A phenylalanine sits in a short helix near the C terminus of the target, a YhcH/YjgK/YiaL family protein from Enterobacterales. Together with neighbouring strands rich in valine and phenylalanine, it offers a largely hydrophobic surface to a 70-residue minibinder.

Target sequence: LHTQPPDALRPEVHRQNVDVQFLVSGTELIGVAADSGDNVVHQELLAQRDILFYQDVADESWLTMQPGNFAVFFPQDVHRTACINQRPSEIRKVVVKIPLASFSA

Starting binder: MIEVRNSIKPKDGFIKFVAKFKLGKNKDIIVVVELDGDFKDYDVEVFNNDPEDDIKHSEKIKNKVEVEII

Predicted complex (target, then binder):
């Protein structure tokens, strides 16, 4: 996976899963924002793959990810992954999606 | 909730990551990922409930997760 400028990437949310991402190699920035509910939808794949892509999101904060770091995104956490940190990088990551139904209440 | 933490570092192409985070009150979720050095084989285990708190409520939820290696 190759990092790209933020403008080439879409922020996303998952409604039915917790998204746990481990960075194995390379570096990336991840843009994050609370899901305001007023973002313009780019593509809706909720029934197929539990993904909703927004065109953009306001007021992003940025996570700097290094190898060995992990991040956890809950359904209200909008995230734009694989963004360039200083210079383009090849990254490898493990993404684990855990259904919310797996947890009691 | 957003957490950035360090996991276990690779050794001789073997990579292990451990993430621990809270879900609600007094529930700890532990995700353990092991990768072979060529990234073709992996093992992912997910536990809910801390075994220290109550051994009867410690559960492994391995078969309910999706895993993608990118």
């Amino acid at each position: 996976l190759h990092t790209q400028p933020p403008d080439a990437l879409r922020p996303e949310v998952h409604r039915q899963n917790v998204d746990v991402q481990f960075l194995v190699s390379g570096t990336e920035l991840i843009g994050v924002a609370a899901d305001s509910g007023d973002n313009v939808v780019h593509q809706e794949l909720l029934a197929q793959r539990d993904i909703l892509f927004y065109q953009d999101v306001a007021d992003e904060s940025w996570l700097t990810m290094q190898p060995g770091n992990f991040a956890v995104f809950f359904p209200q956490d909008v995230h734009r992954t694989a963004c360039i940190n200083q210079r383009p990088s090849e990254i490898r990551k493990v993404v684990v999606k855990i259904p919310l139904a797996s947890f009691s209440a | 909730m957003i957490e950035v933490r360090n996991s276990i570092k690779p050794k001789d192409g073997f990579i292990k990551f451990v993430a621990k985070f809270k879900l609600g009150k007094n529930k700890d979720i532990i995700v353990v990922v092991e990768l072979d050095g060529d990234f073709k084989d992996y093992d992912v285990e997910v536990f809910n409930n801390d075994p220290e708190d109550d051994i009867k409520h410690s559960e492994k939820i391995k078969n309910k997760v999706e895993v993608e290696i990118i």

Every structure here, and every judgment that binding rises, falls or holds, comes from computation rather than measurement. Changes are always made to the binder and compared with the working design, the best one so far.

## Design 1: position 4

Problem: Does p.Val4Ile improve predicted binding to the target?

Solution: No, it is roughly neutral. In the binder's N-terminal loop, valine and isoleucine both rest against target Leu63, Met65 and Asn69. The extra carbon finds no new partner, and the starting binder remains the working design.

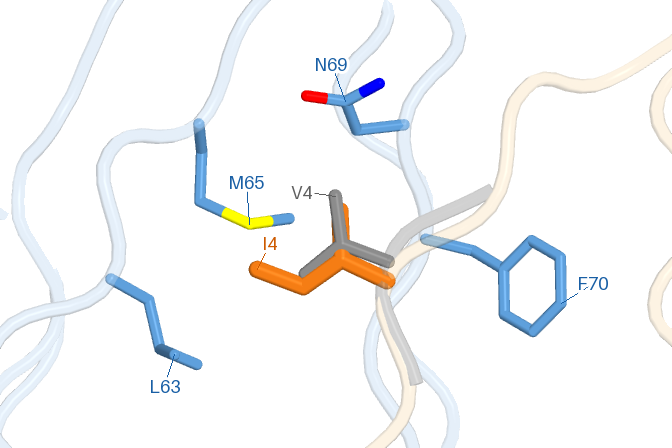
The p.Val4Ile change beside target Leu63, Met65, Asn69 and Phe70, with the old side chain gray, the new one orange and target residues blue. Throughout, dashed lines are the polar contacts of just the one model drawn; the description keeps to bonds found in a majority of the models.

## Design 2: position 61

Problem: Does p.Ile61Leu strengthen the binder's modelled hold on the target?

Solution: No, predicted binding stays about the same. This loop isoleucine lies against target Phe103, the helical phenylalanine. Leucine keeps that contact and adds target Ser102, but binder Val44 loses target Val96. Gain and loss may cancel, and the change is set aside.

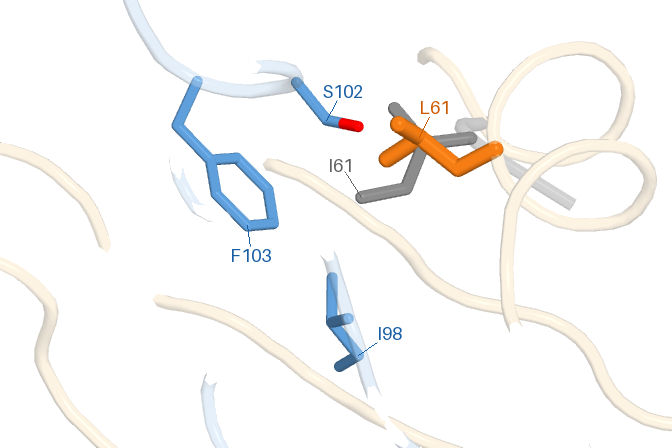
The p.Ile61Leu change with target Ile98, Ser102 and Phe103.

## Design 3: position 70

Problem: What is the computed verdict on p.Ile70Val?

Solution: Neutral, so isoleucine stays. Either residue ends the binder's fifth strand by touching target Leu1 and Lys93 and making a backbone hydrogen bond with Lys93. Such a bond does not need the longer side chain. Binder Val31 slips off target Val96 at no evident cost.

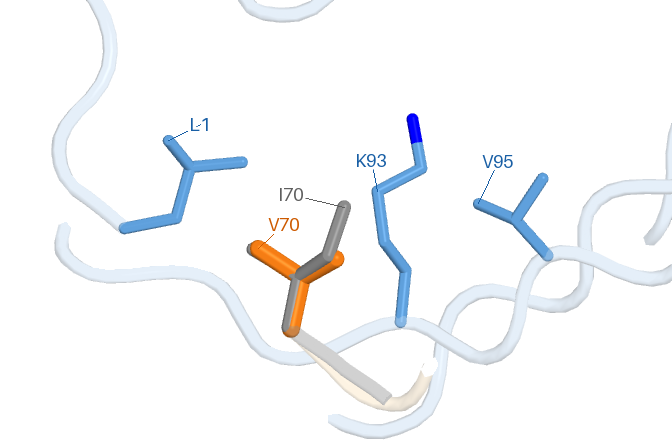
The p.Ile70Val change with target Leu1, Lys93 and Val95.

## Design 4: positions 33 and 69

Problem: Would p.Val33Ala with p.Ile69Leu be expected to disrupt binding?

Solution: No, modelled binding looks undisturbed. Both strand residues give up target Val94: Ala33 retains only target Phe22, and Leu69 merely grazes target Lys93. Binder Ser7 also loses its side-chain hydrogen bond to target Gly68. These contacts seem dispensable here, but the working design stands.

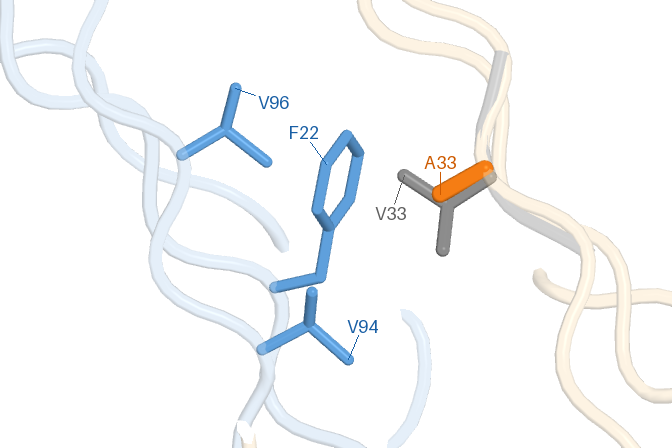
The p.Val33Ala change with target Phe22, Val94 and Val96.

## Design 5: positions 5, 23 and 33

Problem: Do p.Arg5Asn, p.Leu23Ile and p.Val33Lys render the binder less effective in the model?

Solution: Yes, far less effective, and all are dropped. No reliable placement emerges, so only the old contacts offer clues. Arg5 lies along target Phe70, Leu23 against target Phe74 and Phe103, and Val33 against target Phe22 and Val94. Burying a charged lysine there could be costly, though any of the changes may contribute.

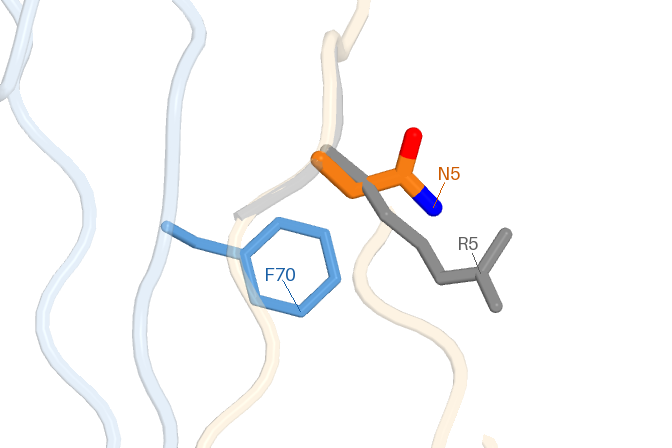
The p.Arg5Asn change with target Phe70.

## Design 6: position 19

Problem: How does the p.Ala19Leu variant stack up against the working design on predicted binding?

Solution: Behind it, so alanine stays. From the binder's first strand, Ala19 sets its methyl group against target Phe22 and Phe70. With leucine, the model cannot settle on a bound arrangement. The likely reason is crowding: a hydrophobic side chain suits these rings only if it fits.

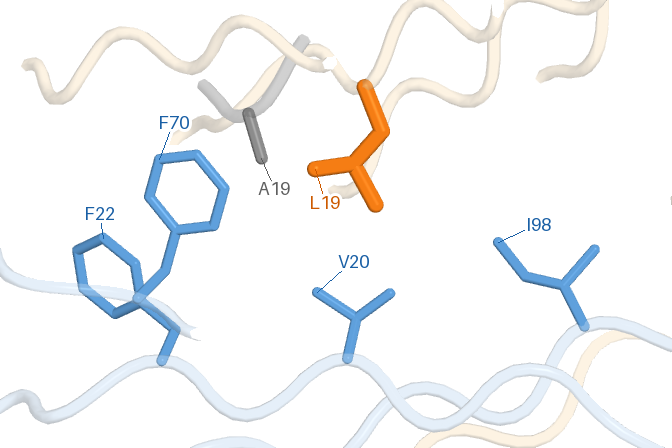
The p.Ala19Leu change with target Val20, Phe22, Phe70 and Ile98.

## Design 7: positions 7, 31 and 66

Problem: Do p.Ser7Tyr, p.Val31Trp and p.Glu66Ile improve computed binding?

Solution: No, they make it much worse and are discarded. In the working design, Ser7 hydrogen-bonds to target Gly68, Val31 meets target Phe22 and Val96, and Glu66 pairs its backbone with target Lys97. The variant has no dependable docked structure. Large rings replacing small residues may overfill the interface, but no single cause is isolated.

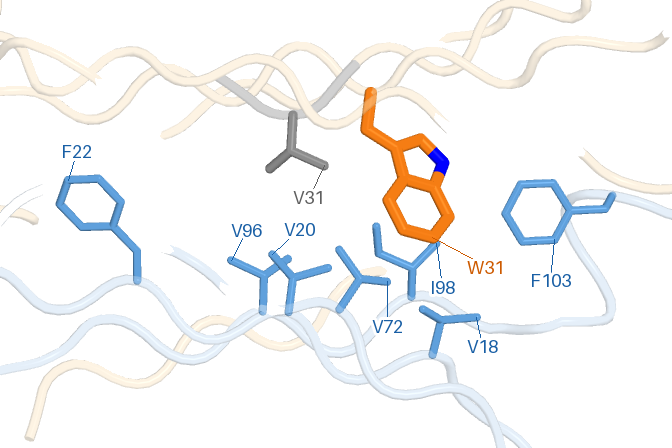
The p.Val31Trp change with target Val18, Val20, Phe22, Val72, Val96, Ile98 and Phe103.

## Design 8: positions 5, 23 and 35

Problem: Do p.Arg5Phe, p.Leu23Arg and p.Leu35Lys strengthen predicted binding?

Solution: No, it becomes far weaker, and none is kept. Position 5 borders target Phe70, while the leucines cover target Phe74 and Phe103 from position 23 and Val94 from position 35. The new complex is too uncertain to inspect. Charges facing these nonpolar patches would plausibly lose water without finding a partner.

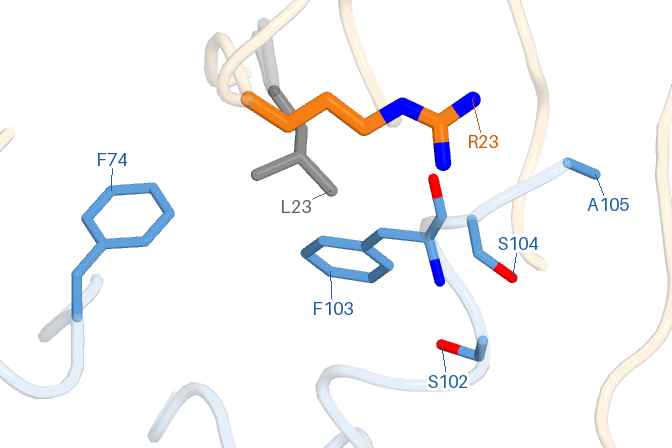
The p.Leu23Arg change with target Phe74, Ser102, Phe103, Ser104 and Ala105.

## Design 9: positions 5, 17 and 66

Problem: What is the model's verdict on p.Arg5Tyr, p.Phe17Leu and p.Glu66Lys?

Solution: Beneficial, and this becomes the working design. Tyr5 keeps arginine's backbone bond and packing with target Phe70, now offering ring against ring. On the first strand, Leu17 retains target Phe22 and trades target Leu23 and Val24 for Phe70. Lys66 preserves the backbone bond to target Lys97 despite the reversed charge.

Nearby, binder Ser7 and Leu35 gain target Phe22 and binder Val31 gains Phe103, while binder Ala19 loses Phe22 and binder Phe21 loses Val18 and Val20. A better fit around the target's rings may explain the result, but the credit belongs to the set.

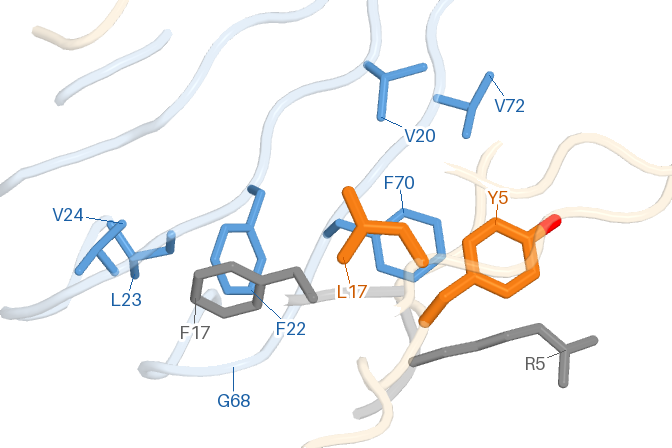
The p.Arg5Tyr and p.Phe17Leu changes with target Val20, Phe22, Leu23, Val24, Gly68, Phe70 and Val72.

## Design 10: positions 42, 48 and 60

Problem: Would p.Tyr42Gln, p.Asn48Phe and p.Lys60Arg disrupt modelled binding?

Solution: Yes, it suffers, and the set is dropped. On the third strand, Phe48 rests on target Phe103, which asparagine only brushes. Position 42 makes no lasting contact either way, and Arg60 just skims target Ser102 and Ala105. Binder Asn6 and Ser7 lose hydrogen bonds to target Asn69 and Gly68, which may outweigh the new packing.

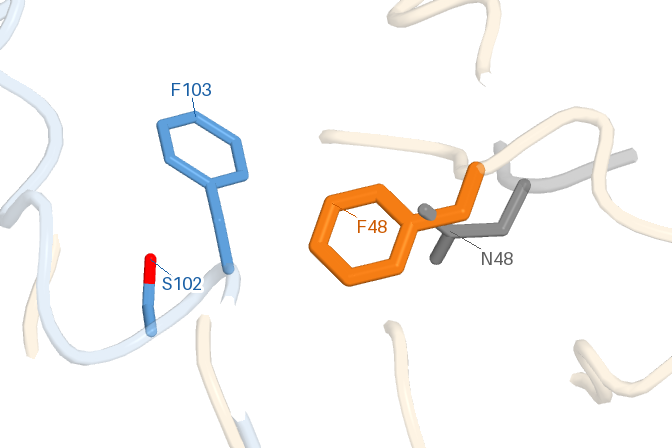
The p.Asn48Phe change with target Ser102 and Phe103, the old binder laid onto the new pose.

## Design 11: positions 1, 23 and 68

Problem: Do p.Met1Ile, p.Leu23Ile and p.Glu68Phe make the binder less effective by prediction?

Solution: Yes, much less, with no trustworthy bound structure, so none is retained. By now Met1 has no stable target contact, whereas Leu23 covers target Phe74 and Phe103, and Glu68 pairs its backbone with target Val95. Isoleucine at 23 also appears in design 5, hinting that leucine's shape matters, though that change is never tested alone.

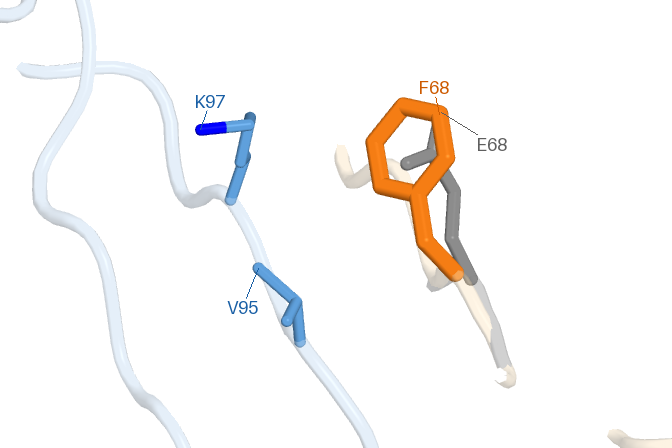
The p.Glu68Phe change with target Val95 and Lys97.

## Design 12: positions 3, 4 and 69

Problem: How does a variant with p.Glu3Lys, p.Val4Ile and p.Ile69Val compare with the working design on computed binding?

Solution: It comes out ahead and takes its place. Ile4 adds target Thr64 to Leu63, Met65 and Asn69. Lys3, like glutamate, hardly reaches target Phe70 and Ala71, and Val69 keeps isoleucine's contact with target Arg92. Binder Val44 and Val46 gain target Ile98 and Ser102, respectively. Since p.Val4Ile alone is neutral in design 1, its companions or the altered background probably matter.

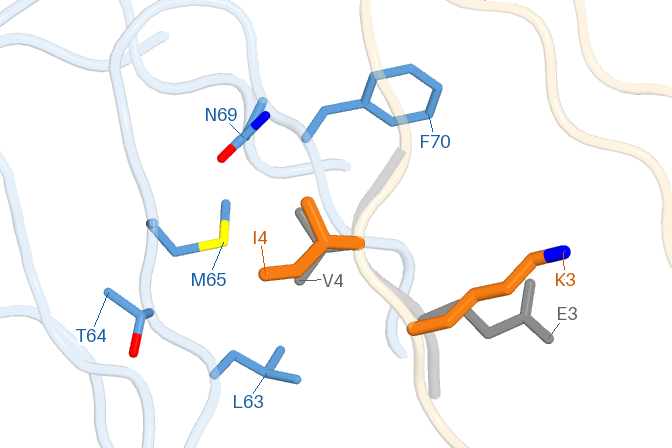
The p.Val4Ile and p.Glu3Lys changes with target Leu63, Thr64, Met65, Asn69 and Phe70.

## Design 13: position 61

Problem: Does p.Ile61Leu improve predicted binding in the present background?

Solution: Yes, and it joins the working design. Isoleucine now only grazes target Ile98 and Ser102, whereas leucine, branching farther from the backbone, settles against Ser102. Binder Lys27 gains a hydrogen bond to the backbone of target Phe103, and binder Tyr5 and Val65 reach target Val72 and Val96, though some packing elsewhere is lost. The same change is neutral in design 2, so its value appears to depend on its surroundings.

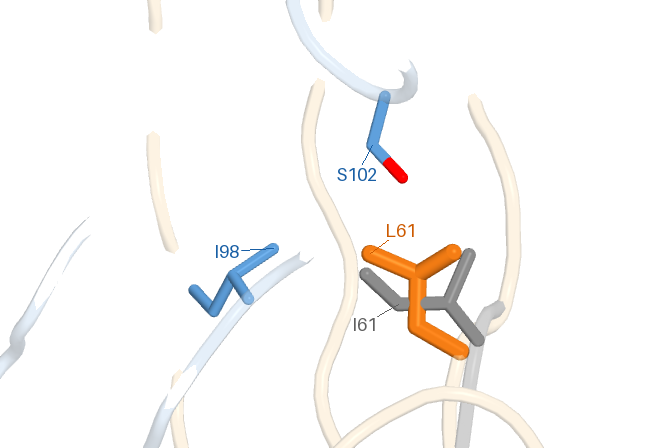
The p.Ile61Leu change with target Ile98 and Ser102.

## Design 14: positions 7, 33 and 64

Problem: Do p.Ser7Ala, p.Val33Thr and p.Lys64Glu strengthen the modelled interaction?

Solution: No, it gets far weaker, and all are set aside. Ala7 keeps target Phe22 and the backbone bond with Gly68, but lacks serine's hydrogen-bonding hydroxyl. Thr33 and Glu64, like their predecessors, make only glancing contacts, near target Val96 and Pro99. Binder Lys27 and Asn48 lose their hydrogen bonds to the target helix. Those losses may contribute, but the contacts do not fully explain so large a fall.

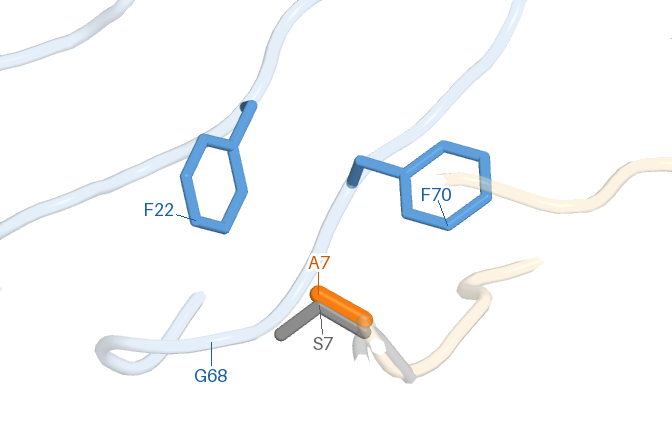
The p.Ser7Ala change with target Phe22, Gly68 and Phe70.

## Design 15: positions 7 and 48

Problem: What is the predicted verdict on p.Ser7Ala with p.Asn48Phe?

Solution: Neutral, leaving the working design as it is. Ala7 again forfeits the side-chain bond to target Gly68. Position 48 exchanges a hydrogen bond to the backbone of target Ser102 for packing against Phe103, and binder Lys27 loses its bond to Phe103. Aromatic contact may offset the polar losses. Alanine at 7 is therefore unlikely to explain design 14 by itself.

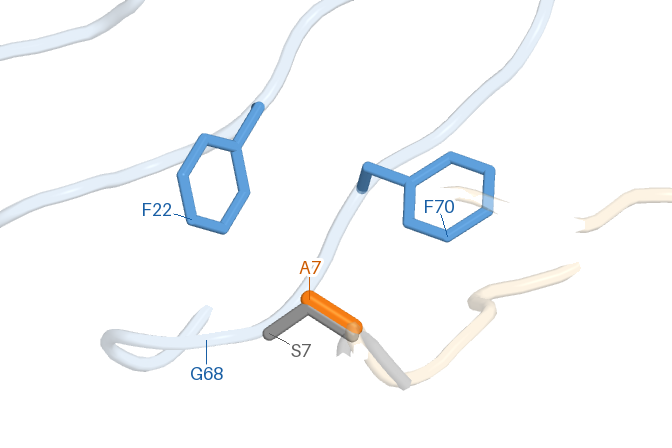
The p.Ser7Ala change with target Phe22, Gly68 and Phe70.

## Design 16: positions 48 and 59

Problem: Would p.Asn48Phe with p.Glu59Val disrupt computed binding?

Solution: No, the pair enhances it and is carried forward. Phe48 gives up the bond to target Ser102 but spreads across target Phe103, Ser104 and Ala105. Val59, on the fourth strand, stays as marginal to Ser102 as glutamate. Binder Ile29 gains target Phe74, and binder Phe21 replaces Tyr5 against target Val72. Broader coverage of the target's tail may help, but designs 10 and 15 show that Phe48 guarantees no gain. Keeping Ser7 or adding Val59 could make the difference.

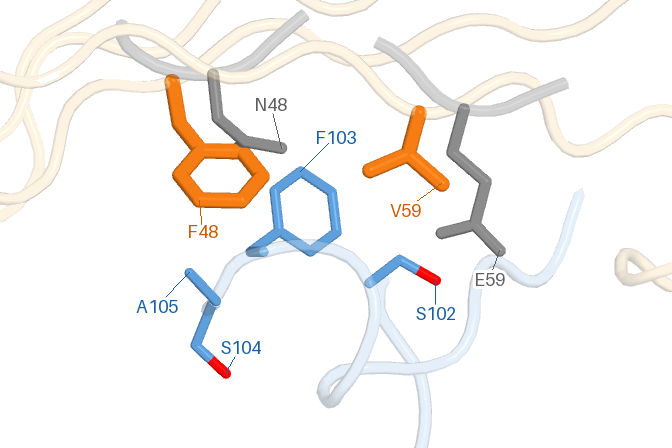
The p.Asn48Phe and p.Glu59Val changes with target Ser102, Phe103, Ser104 and Ala105.

## Design 17: position 57

Problem: Is p.His57Arg expected to render the binder less effective?

Solution: Yes, less effective, so histidine stays. From the fourth strand, its compact ring lies against target Ala105. Arginine holds no lasting contact, perhaps because its long, charged side chain prefers solvent.

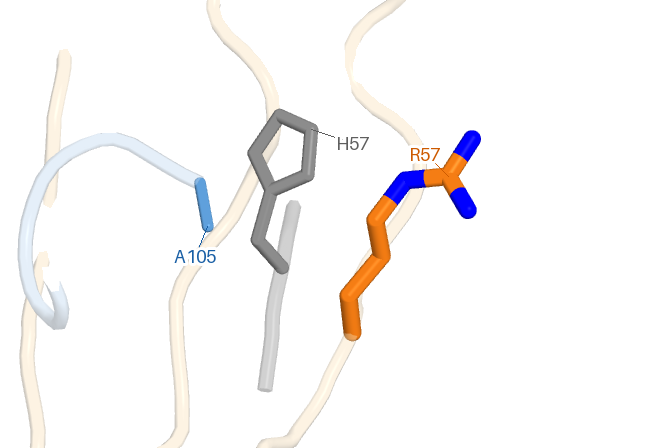
The p.His57Arg change with target Ala105.

## The resulting binder

Design 16 is the best overall, with a confidently modelled interface and far better predicted binding than the start. It carries p.Glu3Lys, p.Val4Ile, p.Arg5Tyr, p.Phe17Leu, p.Asn48Phe, p.Glu59Val, p.Ile61Leu, p.Glu66Lys and p.Ile69Val.

Final sequence: MIKIYNSIKPKDGFIKLVAKFKLGKNKDIIVVVELDGDFKDYDVEVFFNDPEDDIKHSVKLKNKVKVEVI

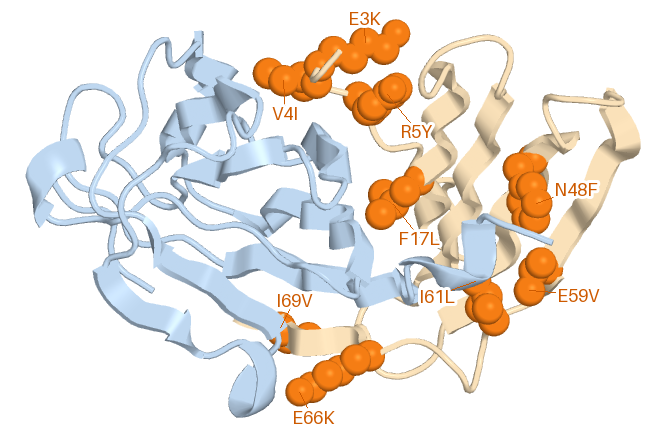
The whole final complex, with the target pale blue, the binder pale orange and side chains that differ from the start as orange spheres.

## What the target asks of a binder

The predictions favor backbone pairing on both sides of a hydrophobic centre. Binder positions 5 and 7 bond to target Phe70 and Gly68, while 66, 68 and 70 bond to target Lys97, Val95 and Lys93. Beside these, binder Ile2 and Ile4 cover target Leu63.

Target Phe22 and Phe70 are best served by closely fitted side chains: binder Tyr5, Leu17, Leu35, Phe39 and a small Ala19. Target Phe74 takes binder Phe21, Leu23 and Ile29. Around target Phe103 and the tail, the favored arrangement has binder Val31, Val46, Phe48, His57 and Leu61, the choices at 48 and 61 depending on context.

The predictions argue most directly against leucine at binder position 19 and arginine at 57. More tentatively, since the evidence comes from combined changes, they discourage replacing Leu23, placing large rings at 7, 31 or 68, and putting charges at 33 or 35.